User: How can an antibody grip a surface that mixes charged side chains with greasy ones, when burying a charge without a partner is costly? The target is a bacterial HTH hxlR-type domain-containing protein.

Target: MVAKVEHRNRTGCPVACALDIIGDHWTLLIIRNLMFLGLHEYKEMLETEEQISSNILTLRLKMLQEAGLIASASHPESKRRKLYYLTPTGKDLIHVLVPLVLWSRRNLREHLRIPKDIDHLLETDPQAFLQETLQRLSDWERINLKTLQ

Starting Fv: VH: DVQLQESGPSLVKPSQTLSLTCSVTGDSVSKMLLSWIRKFPGNRLEYMGYVDSHGDTDYNPSLKSRISITRDTSKNQYYLDLNSVTTEDTATYYCANYGGEYWGQGTLVTVSA VL: DIVLTQSPATLSVTPGNSVSLSCRASQSIGVYLHWYQQKSHESPRLLIKYVVTRLSGIPSRFRGRGRGTRFRLSINSVETEDFGMYFCQQSLQPILTFGGGTKLEIK

The predicted pose of the binder on its target:
């Protein structure tokens, strides 16, 4: 259950309720960074092609933590730096993002730049892509997060 | 289980065309993303190019005027043609799927007069 | 082109000791970094894909890690069967590129 998200006085529509949390330009891109690109540090996320401002990134990371979609841990090489990662609820957004990618593949093909092996897998077995992604996230956590070992 | 196996000449003269075949079992070439890689003396690996499930190809720019990768879905094979070879093309040639999960055993091709 | 630089070129180790092999990319490649082993007279064998994920049948003593442009392959308690060449490879951009390799040999 996502915490601290206000959807009082909404229609109760599942789409609208989800958009209250993930419906801005940056929130799903930050989730994408963690889920698909392996970017776990603030600086790495700031340096993406979309050029998110530091003010927006800081606010969105705080909001995502408060919503229970991401968490942080101390960086193994520096106590002042954090590693951000998806919680189980945050990982569940893969079931939103993979269909979104498939929709983009079908409808926006000319604008897409997808690594060739990933593009092939999305065409032939998107469920395998999903499972391999979750496996990689789990493997990363075992290596980098002592509390999850 | 997917298996790949290279076949072709082990000796080619300079200026000739090197032609290799990869025979695939266990899956259809028409559904696969398939590539050729070579290993030079001194253990350097070079990716040569691929053919995708739609028959589209892309090649290493260093080879682009000399290389052709084709397939024959009825024989479940795909092919490498490398034109105008020199002694610098002496290498062990491998067929493999793009992701690198399946490799042929490799075939040494020597280019010499 | 994305250039992968591996170091050291050769690494001598006594079986039972642990080693770490380095791969450095000329630009950020995200998670699109893979590790291969090649023993004498054999084809390359994919060990780890996407930085951290061991393929089925790969012993747990092999561990990958890294981010951005810096990647490492660790082999904990090297066994005699582990000697050979190790290559990193990127899949972010076609055409795929390999590192120059690290030879792991018996000390």
């Amino acid at each position: 259950m996502v915490a601290k998200v206000e959807h009082r006085n909404r229609t109760g529509c599942p789409v609208a309720c989800a958009l209250d949390i993930i419906g801005d330009h940056w929130t799903l891109l930050i989730i994408r960074n963690l889920m698909f690109l392996g970017l776990h540090e603030y600086k790495e996320m700031l340096e993406t092609e979309e050029q998110i401002s530091s003010n927006i990134l800081t606010l969105r990371l705080k909001m995502l933590q408060e919503a229970g979609l991401i968490a942080s841990a101390s960086h193994p090489e520096s106590k002042r730096r954090k590693l951000y990662y998806l919680t189980p609820t945050g990982k569940d957004l893969i079931h939103v993002l993979v269909p979104l990618v498939l929709w983009s593949r079908r409808n926006l093909r000319e604008h897409l730049r997808i690594p060739k092996d990933i593009d092939h897998l999305l065409e032939t077995d998107p469920q395998a892509f999903l499972q391999e992604t979750l496996q990689r996230l789990s493997d990363w956590e075992r290596i980098n997060l002592k509390t999850l070992q | 289980d997917v298996q790949l196996q290279e076949s072709g000449p082990s000796l080619v003269k300079p200026s000739q065309t090197l032609s290799l075949t990869c025979s695939v079992t266990g899956d259809s070439v028409s559904k696969m993303l398939l590539s050729w890689i070579r290993k030079f003396p001194g253990n350097r690996l070079e990716y040569m190019g691929y053919v995708d499930s739609h028959g589209d190809t892309d090649y290493n720019p260093s080879l682009k005027s000399r290389i052709s990768i084709t397939r024959d879905t009825s024989k479940n094979q795909y092919y490498l043609d490398l034109n105008s070879v020199t002694t610098e093309d002496t290498a062990t040639y491998y067929c493999a799927n793009y992701g690198g999960e399946y490799w042929g055993q490799g075939t040494l091709v020597t280019v010499s007069a | 082109d994305i250039v992968l630089t591996q170091s050291p070129a050769t690494l001598s180790v006594t079986p039972g000791n642990s080693v770490s092999l380095s791969c450095r990319a000329s630009q950020s490649i995200g998670v699109y970094l893979h590790w291969y082993q090649q023993k004498s007279h054999e084809s390359p064998r994919l060990l780890i894909k996407y930085v951290v994920t061991r393929l089925s049948g790969i012993p747990s003593r092999f561990r990958g890690r890294g981010r951005g442009t810096r990647f490492r392959l660790s082999i904990n308690s090297v066994e005699t069967e582990d000697f050979g060449m190790y290559f990193c490879q990127q899949s972010l951009q076609p055409i795929l590129t390999f590192g120059g390799g690290t030879k792991l040999e018996i000390k």

Model: It has to match both chemistries across helices and loops. I call the heavy chain (VH) HC and the light chain (VL) LC, numbering each sequentially. Every structure and outcome here is computed, and no binding has been measured.

User: The first trial changes LC glutamine 93 to glutamate. The glutamine has no steady target contact.

Model: The modelled interface improves, making this the running best. Glu93 has no steady contact either, so the contacts don't explain the gain.

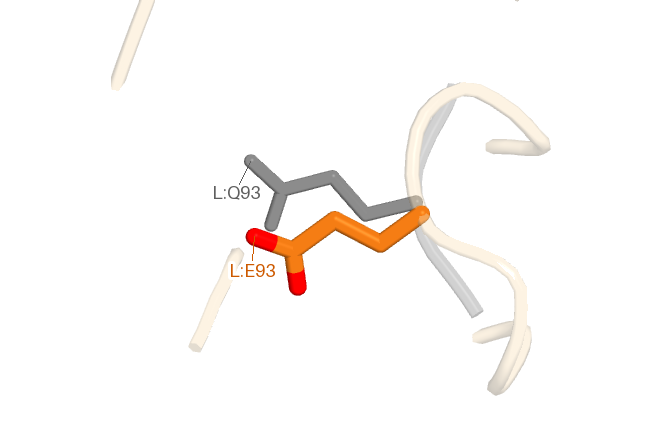
LC glutamine 93 to glutamate, with old side chain gray, new orange, and target residues blue, though none is near enough to appear here. Only one of the repeated predictions is pictured each time, with dashes for its possible hydrogen bonds; the text follows the consensus of the predictions, so the two can differ.

User: What about LC valine 52 to proline? The valine rests against target Asp139 and Ile143.

Model: That ranks far worse. Pro52 only grazes target Trp140, and LC Tyr50 loses its packing on target Arg136. Proline's constrained backbone may distort this loop.

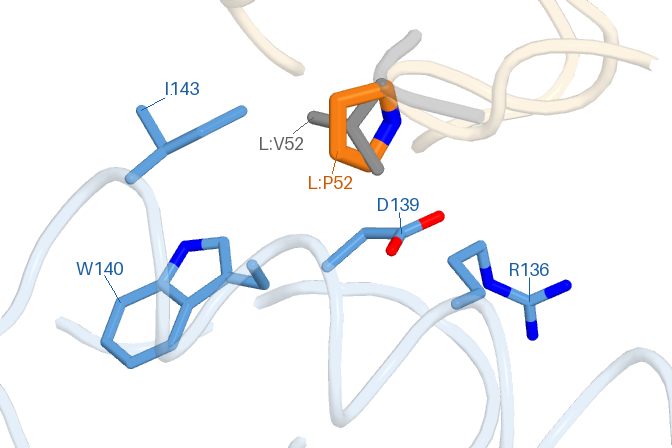
LC valine 52 to proline, with target Arg136, Asp139, Trp140 and Ile143.

User: Now HC tyrosine 50 to leucine, HC serine 53 to glutamate and LC arginine 54 to lysine together. The tyrosine lies against target Lys116, the serine brushes target His120 and Glu123, and the arginine has no steady contact.

Model: The modelled interface deteriorates sharply. Leu50 still meets Lys116, and Lys54 stays unengaged. Glu53 hydrogen-bonds to His120 but sits near the like-charged Glu123, against which HC His54 stops packing. Repulsion is plausible, but no change is isolated.

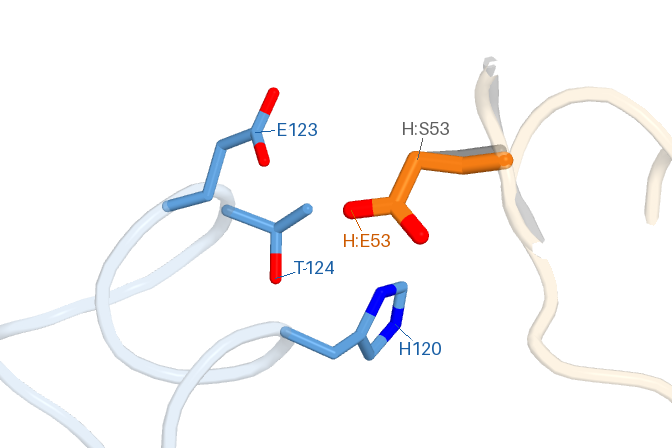
HC serine 53 to glutamate, with target His120, Glu123 and Thr124.

User: And HC tyrosine 98 to tryptophan? The tyrosine presses against target Lys116 and Asp117.

Model: It ranks far worse. The prediction cannot place the tryptophan reliably, so its contacts are uncertain. The larger ring may not fit.

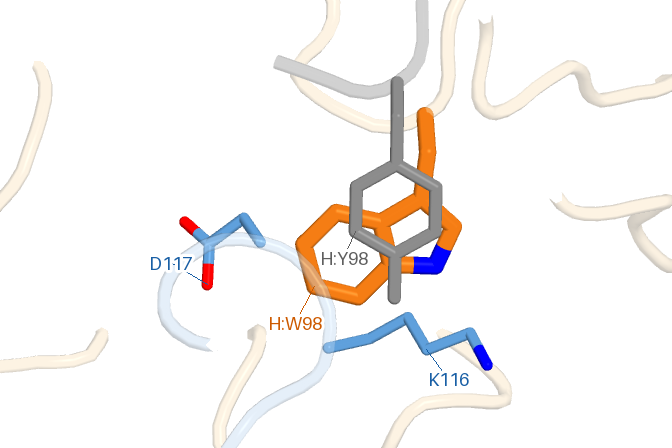
HC tyrosine 98 to tryptophan, with target Lys116 and Asp117.

User: What if LC valine 52, against target Asp139 and Ile143, changes to tyrosine?

Model: The design ranks worse. Tyr52 lies on target Trp140 instead, while LC Val31 shifts from target Arg136 to Leu37. Neither proline nor tyrosine keeps valine's partners, suggesting that its compact, branched shape suits this spot.

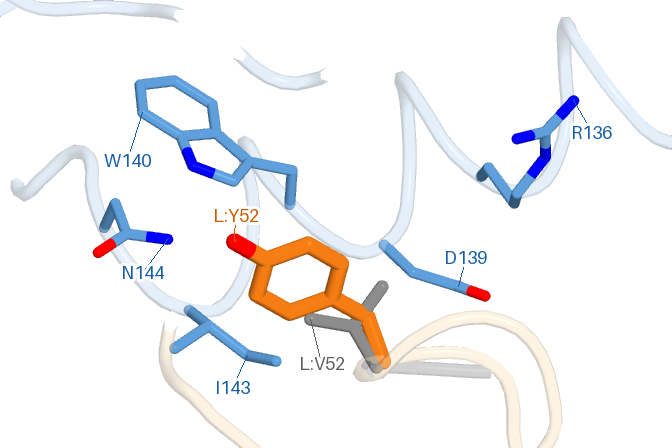
LC valine 52 to tyrosine, with target Arg136, Asp139, Trp140 and Ile143.

User: How does LC valine 31 to asparagine fare? The valine contacts target Arg136.

Model: The modelled interface deteriorates greatly. Asn31 touches target Leu37 and hydrogen-bonds to the backbone of target Phe36 and Leu37, but LC Val52 and Thr53 lose target Asp139. The new bonds may pull the light chain away from that helix.

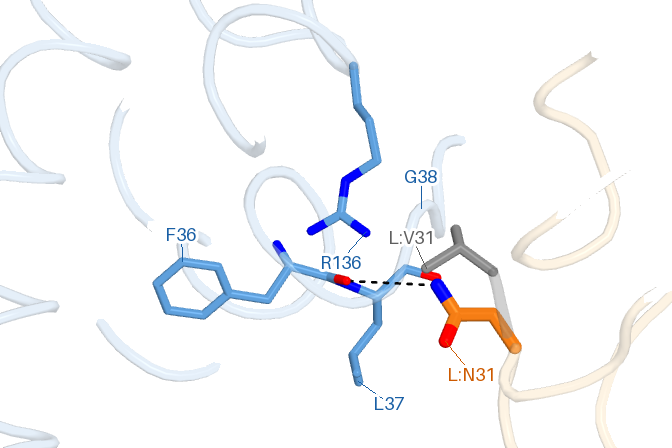
LC valine 31 to asparagine, with target Phe36, Leu37, Gly38 and Arg136.

User: Next is LC glycine 30 to tyrosine. The glycine only skims target Leu37.

Model: This ranks far better and becomes the running best. Tyr30 settles against target Leu37 and Leu39, probably covering greasy surface that glycine leaves exposed.

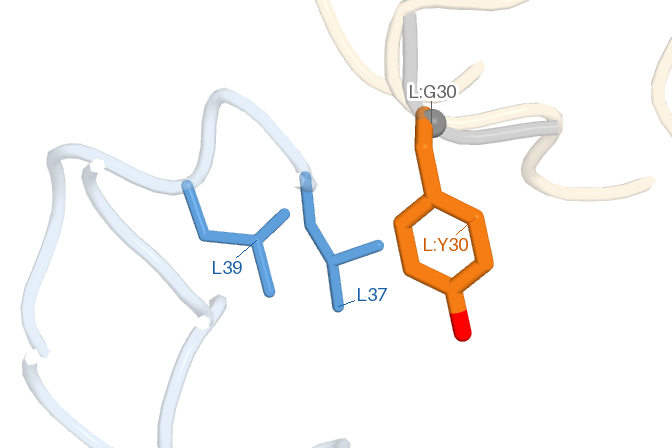
LC glycine 30 to tyrosine, with target Leu37 and Leu39.

User: What of HC aspartate 56 to asparagine, LC valine 51 to glutamate and LC threonine 53 to valine together? Only the threonine has a steady contact, a hydrogen bond to target Asp139.

Model: The modelled interface improves, and all three join the running best. Asn56 and Glu51 make no steady contact. Val53 gives up the hydrogen bond and leans on target Arg136, while the LC Gly68 backbone gains a hydrogen bond to target Glu44. The new contacts may help, but no single change can take credit.

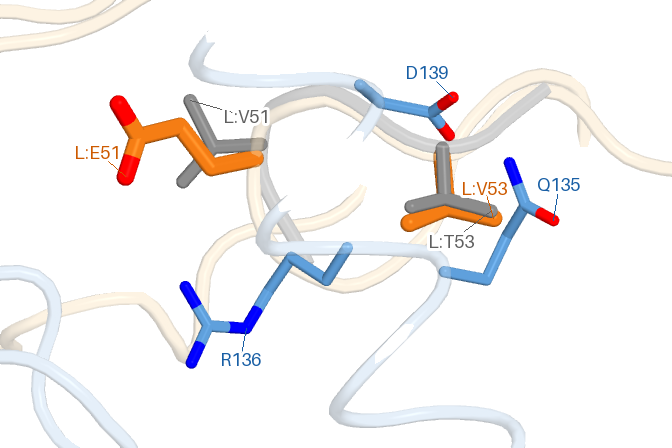
LC threonine 53 to valine and valine 51 to glutamate, with target Gln135, Arg136 and Asp139.

User: And LC serine 91 to aspartate? The serine lightly touches target Pro115 and Asp117.

Model: It ranks worse. Asp91 brings negative charge near Asp117, which loses its hydrogen bond from LC Tyr50. Repulsion between the acids is the likely cause.

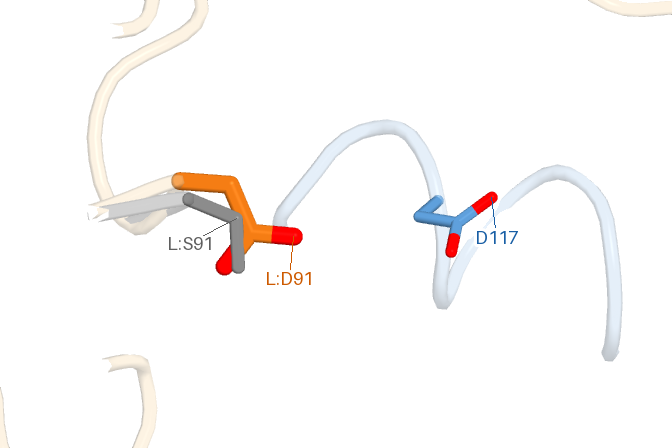
LC serine 91 to aspartate, with target Asp117.

User: Suppose HC tyrosine 98, against target Lys116 and Asp117, changes to proline.

Model: A large deterioration of the modelled interface follows. Pro98 has no steady contact. HC Leu33 and Asp52 lose Lys116, which forms a salt bridge with HC Asp58 instead. Given the tryptophan result too, tyrosine seems well sized to hold that lysine in place.

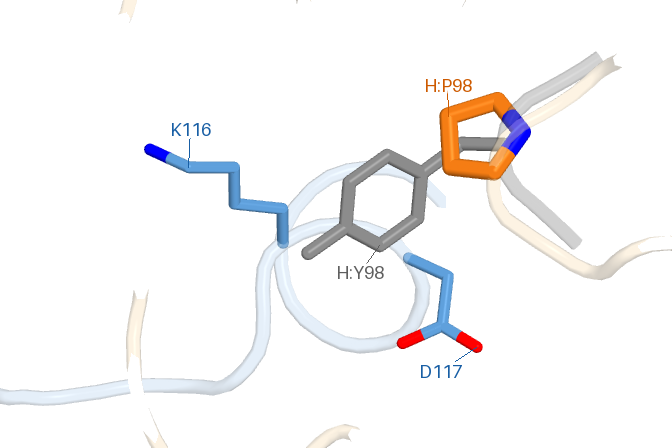
HC tyrosine 98 to proline, with target Lys116 and Asp117.

User: What about LC tyrosine 32 to leucine? The ring sits on target Pro115 and Ile118.

Model: The ranking is essentially unchanged, and the running best keeps tyrosine. Leu32 retains Pro115 but not Ile118, so a smaller hydrophobic side chain may suffice.

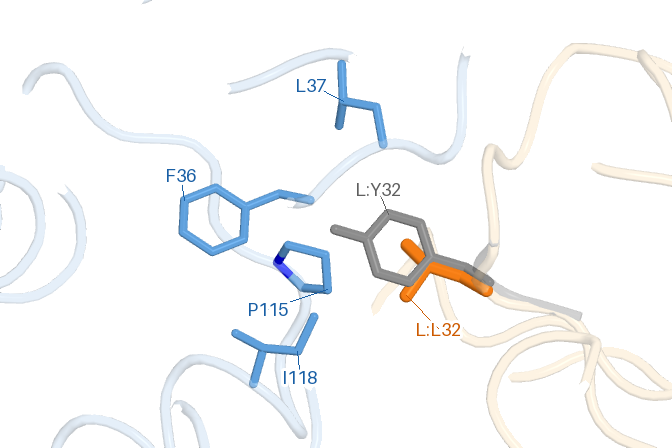
LC tyrosine 32 to leucine, with target Phe36, Leu37, Pro115 and Ile118.

User: Now HC aspartate 52 to proline. The aspartate lies against target Lys116 and forms a salt bridge with it.

Model: The modelled interface deteriorates. Pro52 makes no steady contact, and HC His54 stops packing on target Glu123. LC Pro94 now touches Lys116 but cannot balance its charge. Both the lost bridge and an altered loop could contribute.

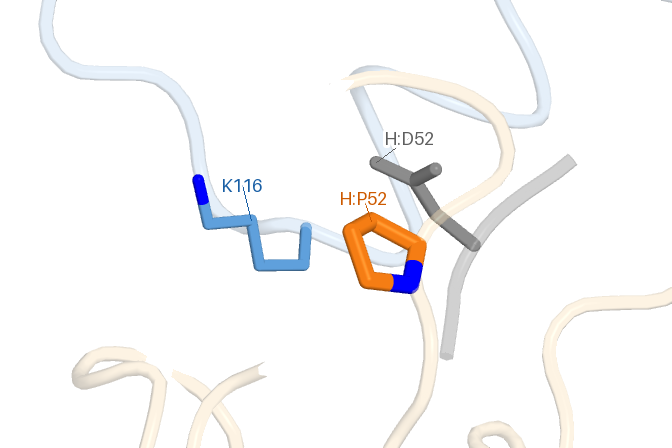
HC aspartate 52 to proline, with target Lys116.

User: And LC valine 53 to glycine? The valine leans on target Arg136.

Model: That ranks worse. Gly53 merely brushes target Asp139. Losing the side chain probably uncovers the arginine's hydrocarbon stem and may loosen the loop.

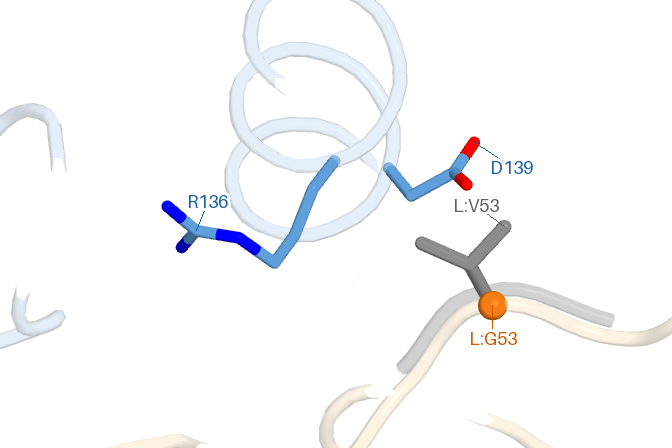
LC valine 53 to glycine, with target Arg136 and Asp139.

User: How about LC tyrosine 30 to lysine? The tyrosine covers target Leu37 and Leu39.

Model: The design ranks worse. Lys30 still reaches both leucines and LC Val31 gains target Gly38, but LC Tyr32 loses target Ile118. A flexible, charged chain probably covers leucines less well than a ring.

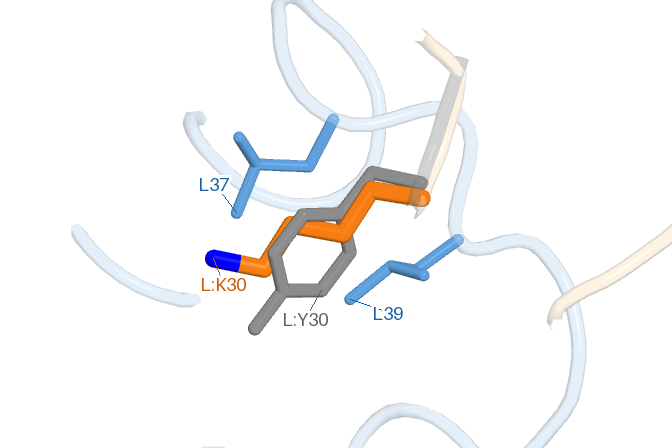
LC tyrosine 30 to lysine, with target Leu37 and Leu39.

User: What happens with HC serine 53 to leucine, LC tyrosine 30 to valine and LC valine 53 to methionine? The serine brushes target His120 and Glu123, the tyrosine covers target Leu37 and Leu39, and the valine meets target Arg136.

Model: Together they make the modelled interface deteriorate. Leu53 packs against His120 and Glu123, and Met53 spans target Glu132, Gln135 and Arg136. However, Val30 reaches only Leu37, and LC Gly68 loses its hydrogen bond to target Glu44. These losses may outweigh the gains, though the changes cannot be separated.

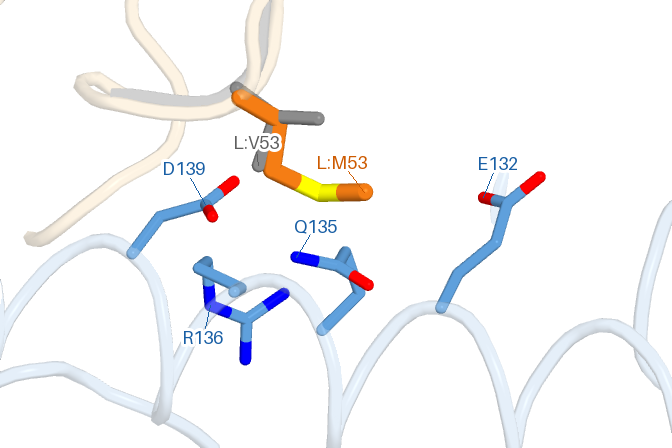
LC valine 53 to methionine, with target Glu132, Gln135, Arg136 and Asp139.

User: Which design is best overall?

Model: It carries LC Tyr30, Glu51, Val53 and Glu93 with HC Asn56. It ranks far better than the start, and its interface is predicted with confidence.

Final Fv: VH: DVQLQESGPSLVKPSQTLSLTCSVTGDSVSKMLLSWIRKFPGNRLEYMGYVDSHGNTDYNPSLKSRISITRDTSKNQYYLDLNSVTTEDTATYYCANYGGEYWGQGTLVTVSA VL: DIVLTQSPATLSVTPGNSVSLSCRASQSIYVYLHWYQQKSHESPRLLIKYEVVRLSGIPSRFRGRGRGTRFRLSINSVETEDFGMYFCQQSLEPILTFGGGTKLEIK

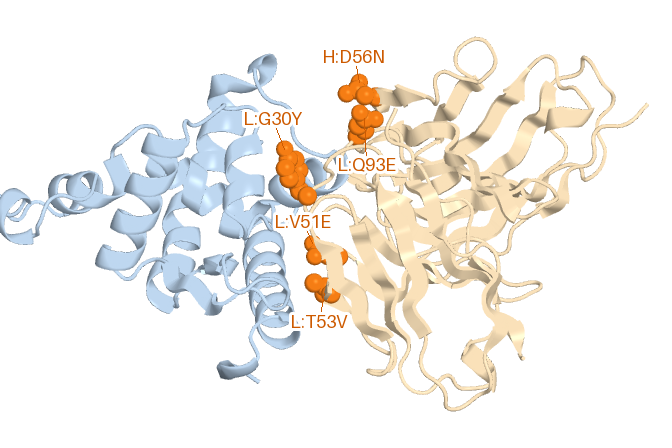
The whole final complex, with target pale blue, binder pale orange and changed side chains as orange spheres.

User: So what does this target want from a binder?

Model: The predictions favor a broad aromatic ring at LC 30 over target Leu37 and Leu39, and compact hydrophobic side chains at LC 31, 52 and 53 along the helix bearing target Arg136, Asp139 and Ile143. LC 32 accepts tyrosine or leucine against target Pro115.

They also favor enclosing target Lys116 with HC Tyr98, Leu33 and Tyr50, with an acid at HC 52 to pair its charge. Other modelled polar links include LC Tyr50 to target Asp117, HC His54 to target Glu123 and LC Lys49 to target Glu132, though none is tested alone.

They disfavor an acid near target Asp117, and possibly near target Glu123, along with proline at LC 52, HC 52 or HC 98, extra bulk at LC 52 or HC 98, glycine at LC 53, and new hydrogen bonds that cost established contacts.